# Antibody mutations at the surface of a DUF1902 protein

The target is a DUF1902 domain-containing protein from Hyphomicrobiales, and the sequence used here may be just one domain of it.

Target sequence: MSEKLRVICYQDHGVWLAQALEHDICVQADSLDDLYGRLEVAVRLESESGGLDNIAPAPAHFQRMWDKKAGSYTPMSANSDHYEMALAA

The binder is an antibody Fv made of VH and VL, each numbered sequentially along its chain.

Starting design: VH: EVKLVESGGGLVKPGGSLKLSCAASGFTLSSYNMSWVRQTADKRLEWVASIFSDGFIVYSGSVKGRFTISRDIARNILYLQMSSLRSEDTAMYYCARRISGDDDKEYWGQGTLVTVSA VL: DVVVTQTPLSLPVSLGDQASISCRSSQSALTAFGINLLEWYLQKPGQSPKLLIYKASNRASGVPDRFSGSGSGTDFTLKISRVEAEDLGVYYCFQNRLDLSTFGGGTKLEIK

Predicted complex (target, then binder):
Amino acid sequence: MSEKLRVICYQDHGVWLAQALEHDICVQADSLDDLYGRLEVAVRLESESGGLDNIAPAPAHFQRMWDKKAGSYTPMSANSDHYEMALAA
Amino acid sequence: EVKLVESGGGLVKPGGSLKLSCAASGFTLSSYNMSWVRQTADKRLEWVASIFSDGFIVYSGSVKGRFTISRDIARNILYLQMSSLRSEDTAMYYCARRISGDDDKEYWGQGTLVTVSA
Amino acid sequence: DVVVTQTPLSLPVSLGDQASISCRSSQSALTAFGINLLEWYLQKPGQSPKLLIYKASNRASGVPDRFSGSGSGTDFTLKISRVEAEDLGVYYCFQNRLDLSTFGGGTKLEIK
């Protein structure tokens, strides 16, 4: 059983963004294929340098975005997605 | 016509430095993800470093801290600055224009040979 | 640390035979976004590598349909339905995993 990190992915003006929830880590890329790898590296580097426990959760707005995507709501963003990312090495 | 031409390889002693160039033509280098890949004499391939179109840079663990990838956008040249060279860095070095987005075409140069020997 | 293992190391065939090459990775190539970042390359003698397959199963532009890739996660296969002389060379799989990106050790396709 692996630990997981909840991630919201969305597109803003043609740029992909990925925002983790449990730790305030955000990356961007020009493509979705590149986005996952960049988040994985960012999470690994933060884990190695000081540990993730020192990084506060994402702003509450992102938790509300996660909750609203799971329930009934009219999305204001065109391409928000909810993902889980393993925290394996 | 897309073309990549590596140069700058040669014989160097351990601990030495060498700078490789990759001259790109037929496309704008900064619009693509670019990589250096090396091939040792036993034909094994190893990815070395990448610079993404947006300037994001990543290195393999085997070269991190010793090699620097960069580009001169005005001259359309990709570079690999190699320092603290070791015998295991001996290889044919290729530059590549990686697939990305809507483009499924990938291009590699002919390679330039780097030999690290006492 | 990612280890990518190809089998077999050498694959002798007759022209017209089917060929099958296996690639196994110590870590899954399937991203949280549902994409297998696994590529296949052919290097012919005296040439640089050329991309055949990306995202496990997509043929690159200009690659004949006798080449097919399959698999997901940690196990992947490249098949050549009818080997032609131009297909001879060394095949590599590659896991695109940013700073952990790793090539397999190679499989030499050669005529009996």

The site is mostly helical, spanning target Leu32 to Leu45, with additions from loop residue Asp30 and strand residues Cys9, Ala29 and Tyr83. It mixes charged side chains with nonpolar surface. Every structure here, and every gain, loss or tie, is a computed estimate and not a measurement.

Each variant is built on the working design, the best one so far, and compared with it.

## VH Phe52Gln

VH Phe52Gln ranks about level with the starting design. In CDR-H2, the phenylalanine rests against target Asp34 and Arg38. Glutamine hydrogen-bonds to both and stays close against Asp34, while VL Leu37 gains contact with target Asp33. The polar bonds may simply compensate for the lost ring. The working design keeps Phe52.

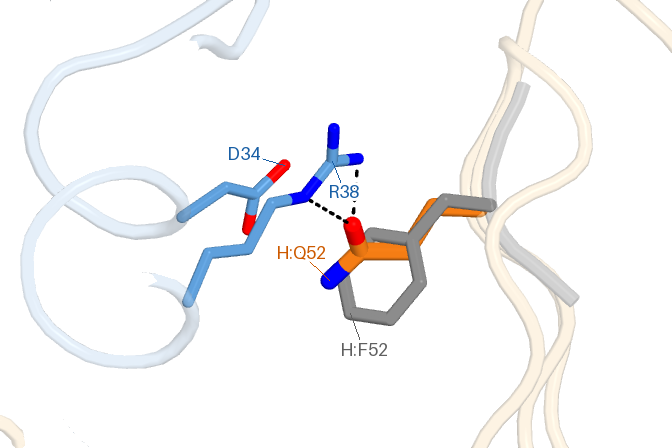
VH Phe52Gln beside target Asp34 and Arg38, with the old side chain gray, the new one orange and target residues blue. The close-ups each come from a single predicted structure, whose polar contacts are dashed; the text follows the consensus of the predictions, so the two can differ.

## VL Asp99Ser

With VL Asp99Ser, the design ranks lower. This CDR-L3 aspartate forms a salt bridge with target Arg44, and the serine variant has no reliably predicted binding arrangement. A short, neutral hydroxyl probably cannot replace the charge pairing, so Asp99 stays.

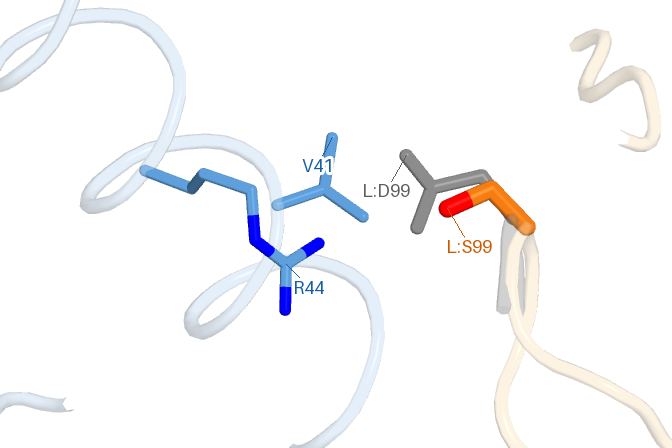
VL Asp99Ser with target Val41 and Arg44.

## VL Gln27Asn/Lys55Ser

The pair VL Gln27Asn/Lys55Ser ranks lower. Gln27 in CDR-L1 has no lasting contact with the target, whereas Lys55 in CDR-L2 pairs with target Asp33. The variant's placement is uncertain. Removing a partner of Asp33 without a replacement is a plausible cause, but the two mutations are not tested apart. Neither is kept.

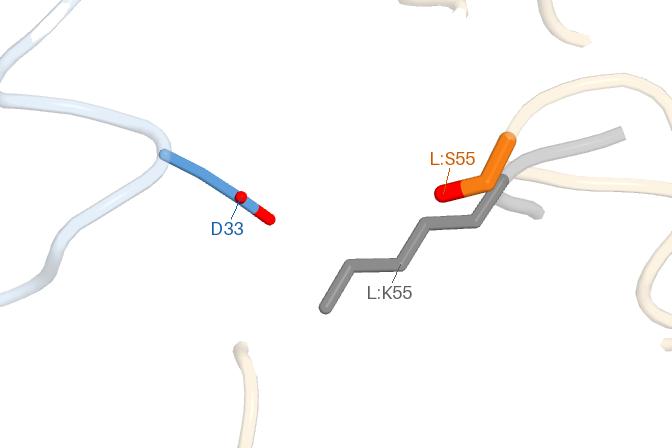
VL Lys55Ser with target Asp33.

## VL Leu98Tyr

Replacing VL Leu98 with tyrosine gives a variant that ranks lower. The CDR-L3 leucine lies against target Gly37, Arg38 and Val41. Because glycine has no side chain, it leaves a shallow space on a helix that an aliphatic group can fill. Tyrosine yields no dependable model of the complex, perhaps because its rigid ring fits that space poorly. Leucine remains.

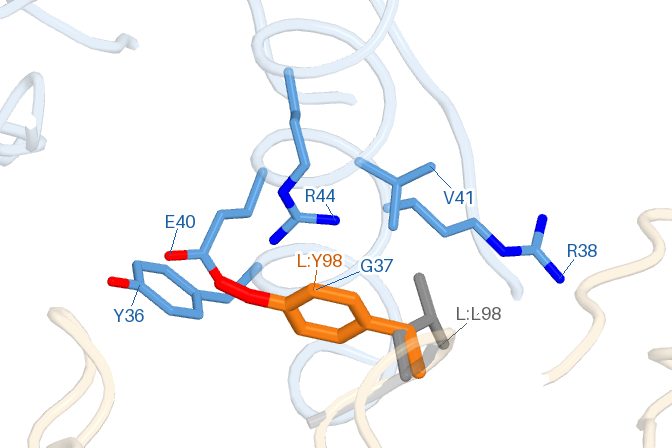
VL Leu98Tyr beside the target stretch that includes Gly37, Arg38 and Val41.

## VL Leu98Arg/Asp99Leu

VL Leu98Arg/Asp99Leu also ranks lower, and its position on the target is unresolved. Arginine brings positive charge to the spot beside target Arg38, while leucine removes the carboxylate that pairs with Arg44. Either could be costly, and both are discarded.

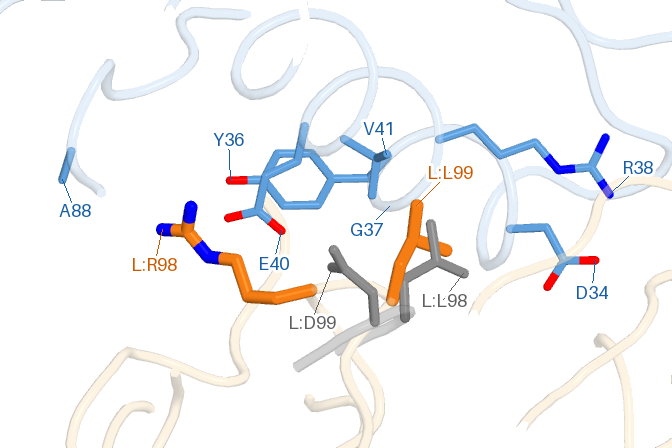
VL Leu98Arg/Asp99Leu laid onto the earlier design's pose, near target Gly37, Arg38, Glu40 and Val41.

## VH Phe56Tyr/VL Ser28Pro

Together, VH Phe56Tyr/VL Ser28Pro rank higher. At VH 56 in CDR-H2, tyrosine leans on target Arg38 just as phenylalanine does, a common pairing of an aromatic ring with arginine. Neither serine nor proline at VL 28 makes steady target contact. The contacts therefore do not explain the gain. Proline might stiffen CDR-L1, or the hydroxyl might suit the polar surroundings. Both mutations enter the working design.

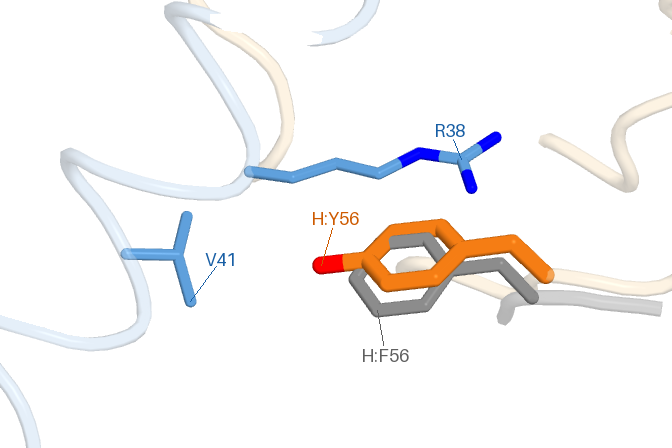
VH Phe56Tyr with target Arg38 and Val41.

## VH Tyr56Trp/VL Phe33Lys

The combination VH Tyr56Trp/VL Phe33Lys ranks far lower. In the working design, Tyr56 covers target Arg38, and Phe33 of CDR-L1 nestles among target Cys9, Leu32, Tyr36 and Tyr83. No trustworthy arrangement emerges for the variant. A charged lysine seems badly suited to that hydrophobic patch, although the bulkier tryptophan may contribute too. Neither is adopted.

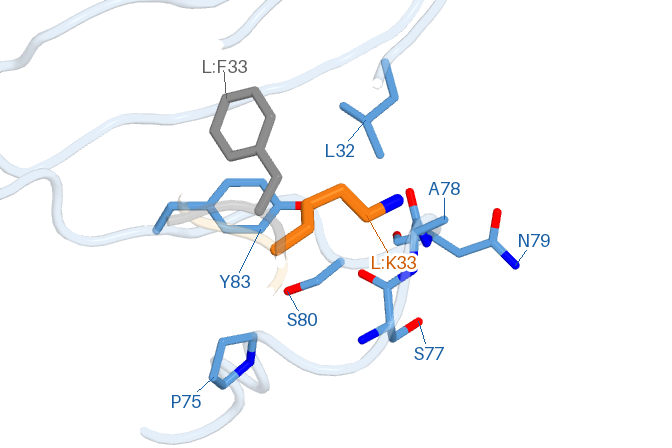
VL Phe33Lys laid onto the earlier design's pose, with target residues including Leu32 and Tyr83.

## VL Leu98Met

VL Leu98Met ranks higher. Methionine touches the same target residues as leucine: Gly37, Arg38 and Val41. It is similarly nonpolar but unbranched and more flexible, so it may follow the helix surface more closely. Met98 joins the working design.

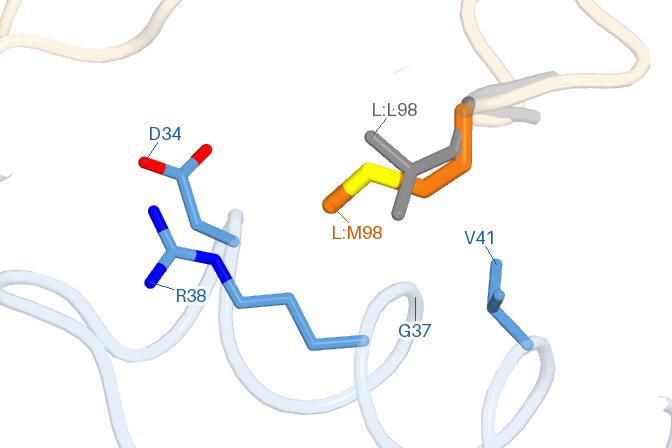
VL Leu98Met with target Asp34, Gly37, Arg38 and Val41.

## VL Met98His

After VL Met98His, the design ranks far lower. Methionine's fit over target Gly37, Arg38 and Val41 gives way to a complex that cannot be modelled with confidence. Histidine, like tyrosine, is a rigid ring with polar character, which suggests that this spot prefers a pliable, nonpolar chain. Met98 is retained.

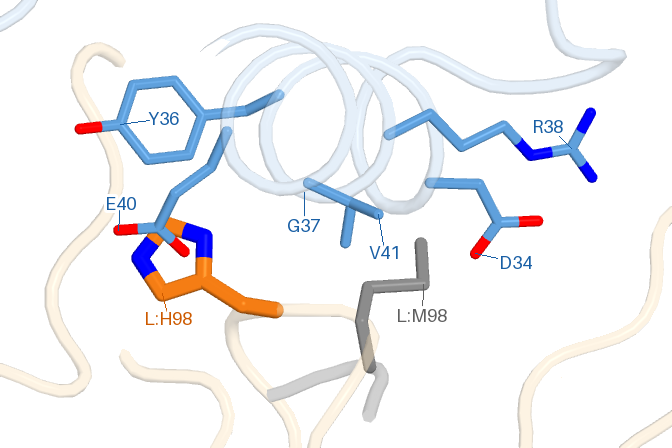
VL Met98His laid onto the earlier design's pose, near target Gly37, Arg38 and Val41.

## VH Asp54Leu

The VH Asp54Leu variant ranks far lower. Asp54 in CDR-H2 has mixed surroundings, forming a salt bridge with target Arg38 while sitting near the like charge of Asp30. Leucine removes both the attraction and the repulsion, and the binding arrangement becomes uncertain. The bridge appears to matter more than the repulsion, so aspartate stays.

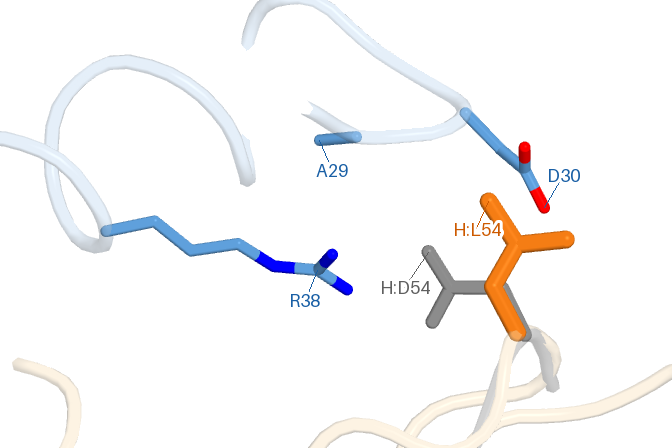
VH Asp54Leu laid onto the earlier design's pose, with target Ala29, Asp30 and Arg38.

## VL Arg97His

VL Arg97His ranks lower. The CDR-L3 arginine makes a salt bridge with target Glu40, and histidine makes a hydrogen bond to the same residue. The contact survives, but a shorter, mostly neutral side chain is probably a poorer partner for a carboxylate. The working design keeps Arg97.

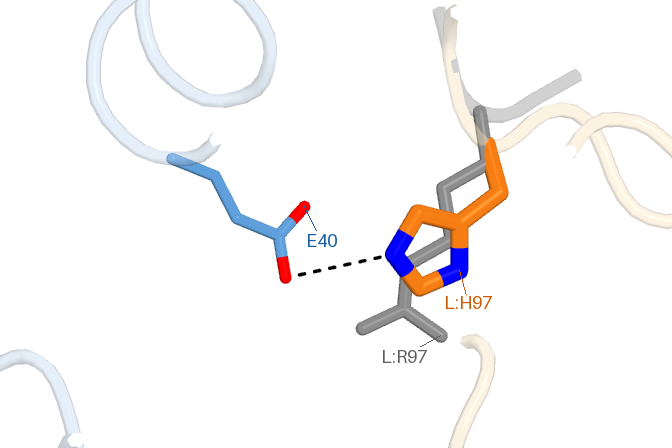
VL Arg97His with target Glu40.

## VH Asp54Asn

Changing VH Asp54 to asparagine produces a variant that ranks far lower. Asparagine nearly matches aspartate in size and shape but cannot form the salt bridge to target Arg38, and no reliable placement is found. This close comparison points to the negative charge itself, since polarity alone does not suffice. Asp54 remains.

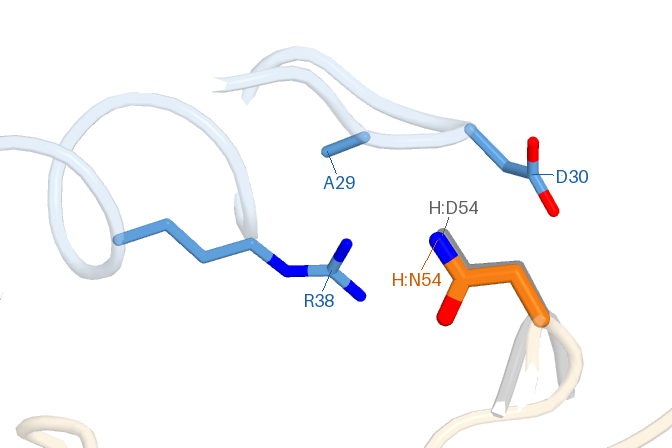
VH Asp54Asn laid onto the earlier design's pose, with target Ala29, Asp30 and Arg38.

## VH Phe52Lys/Tyr56Phe

VH Phe52Lys/Tyr56Phe ranks lower. Lys52 keeps the contact with target Asp34 and adds a salt bridge to it, but loses phenylalanine's contact with Arg38. Phe56 still lies on Arg38, and VL Leu37 gains contact with target Asp33. The cost could come from a positive charge near Arg38 or from the missing hydroxyl at VH 56. A new salt bridge evidently does not guarantee a gain, and neither mutation is kept.

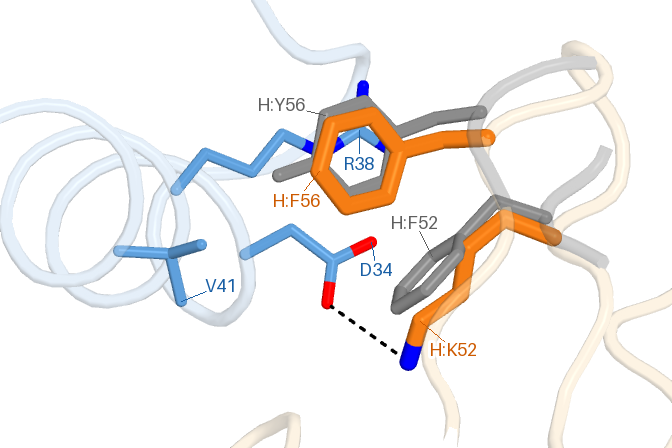
VH Phe52Lys/Tyr56Phe with target Asp34, Arg38 and Val41.

## VH Asp54Glu/VL Thr31Ile

With VH Asp54Glu/VL Thr31Ile, the design ranks far lower and has no well-defined position on the target. Glutamate retains the charge but is longer, which could misalign the bridge to target Arg38 or bring it closer to Asp30. Isoleucine replaces a small, polar CDR-L1 residue lying against target Tyr36. Their effects cannot be separated, and both are dropped.

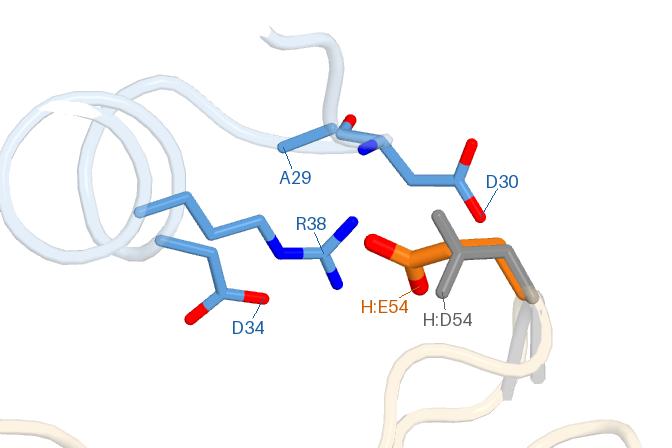
VH Asp54Glu laid onto the earlier design's pose, near target Asp30, Asp34 and Arg38.

## VH Asp54Arg/VL Leu100Ile

VH Asp54Arg/VL Leu100Ile ranks far lower, with no dependable model of the complex. Arginine might complement target Asp30, but it puts a like charge where aspartate pairs with Arg38. Isoleucine reshapes a CDR-L3 side chain that rests on target Arg44. The single mutations at VH 54 suggest that losing aspartate could be enough, though isoleucine is not tested alone. The working design is unchanged.

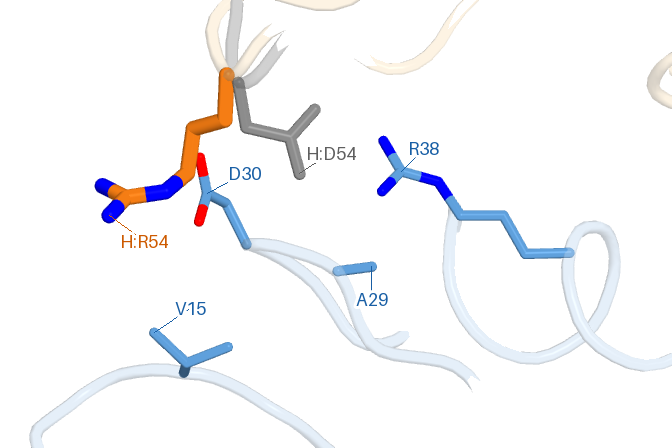
VH Asp54Arg laid onto the earlier design's pose, near target Ala29, Asp30 and Arg38.

## VH Phe52Tyr/VL Ile35Asn

The pair VH Phe52Tyr/VL Ile35Asn ranks far higher. Tyr52 stays against target Asp34 but gives up the contact with Arg38. In CDR-L1, Ile35 only grazes target Asp33, whereas Asn35 sits against it and forms a hydrogen bond. VL Thr31 also gains a hydrogen bond to Asp33 and VL Leu37 comes into contact with it, while the VL Lys55 salt bridge is lost.

Surrounding the carboxylate with hydrogen-bond donors may more than repay that loss, though neither mutation can be credited alone. Both are carried forward.

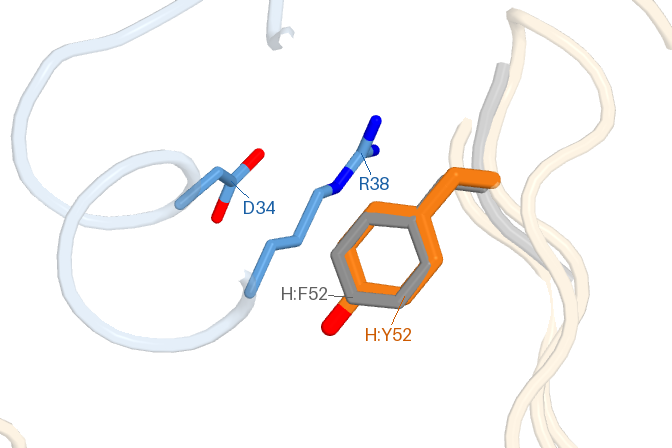
VH Phe52Tyr with target Asp34 and Arg38.

## The resulting design

The best design overall carries VH Phe52Tyr/Phe56Tyr and VL Ser28Pro/Ile35Asn/Leu98Met. It ranks far higher than the start, and its interface is predicted with confidence, although real binding is untested.

Final design: VH: EVKLVESGGGLVKPGGSLKLSCAASGFTLSSYNMSWVRQTADKRLEWVASIYSDGYIVYSGSVKGRFTISRDIARNILYLQMSSLRSEDTAMYYCARRISGDDDKEYWGQGTLVTVSA VL: DVVVTQTPLSLPVSLGDQASISCRSSQPALTAFGNNLLEWYLQKPGQSPKLLIYKASNRASGVPDRFSGSGSGTDFTLKISRVEAEDLGVYYCFQNRMDLSTFGGGTKLEIK

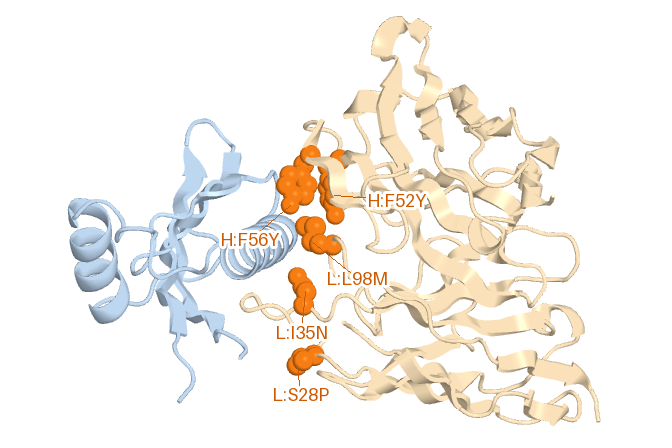
The whole final complex, with the target pale blue, the binder pale orange and side chains that differ from the start as orange spheres.

## What this target wants from a binder

The predictions favor matched charges around the helical site: aspartate at VH 54 for target Arg38, arginine at VL 97 for Glu40, and aspartate at VL 99 for Arg44. Target Asp33 appears to need a partner too, supplied in the best design by hydrogen bonds from VL Thr31 and Asn35.

Alongside these, the models favor a flexible, nonpolar side chain at VL 98 over target Gly37, Arg38 and Val41, with methionine the best of those tried. VL Phe33 covers the patch formed by target Leu32, Tyr36 and Tyr83. Tyrosines at VH 52 and 56 meet target Asp34 and Arg38, respectively, although each is introduced with a second mutation, and glutamine does about as well as phenylalanine at VH 52.

The predictions argue against replacing VH Asp54 to relieve its repulsion with target Asp30, neutralizing VL 97 or 99, or placing a polar ring at VL 98. With less certainty, because the evidence comes from paired mutations, they also disfavor positive charge at VL 33, VL 98 and VH 52.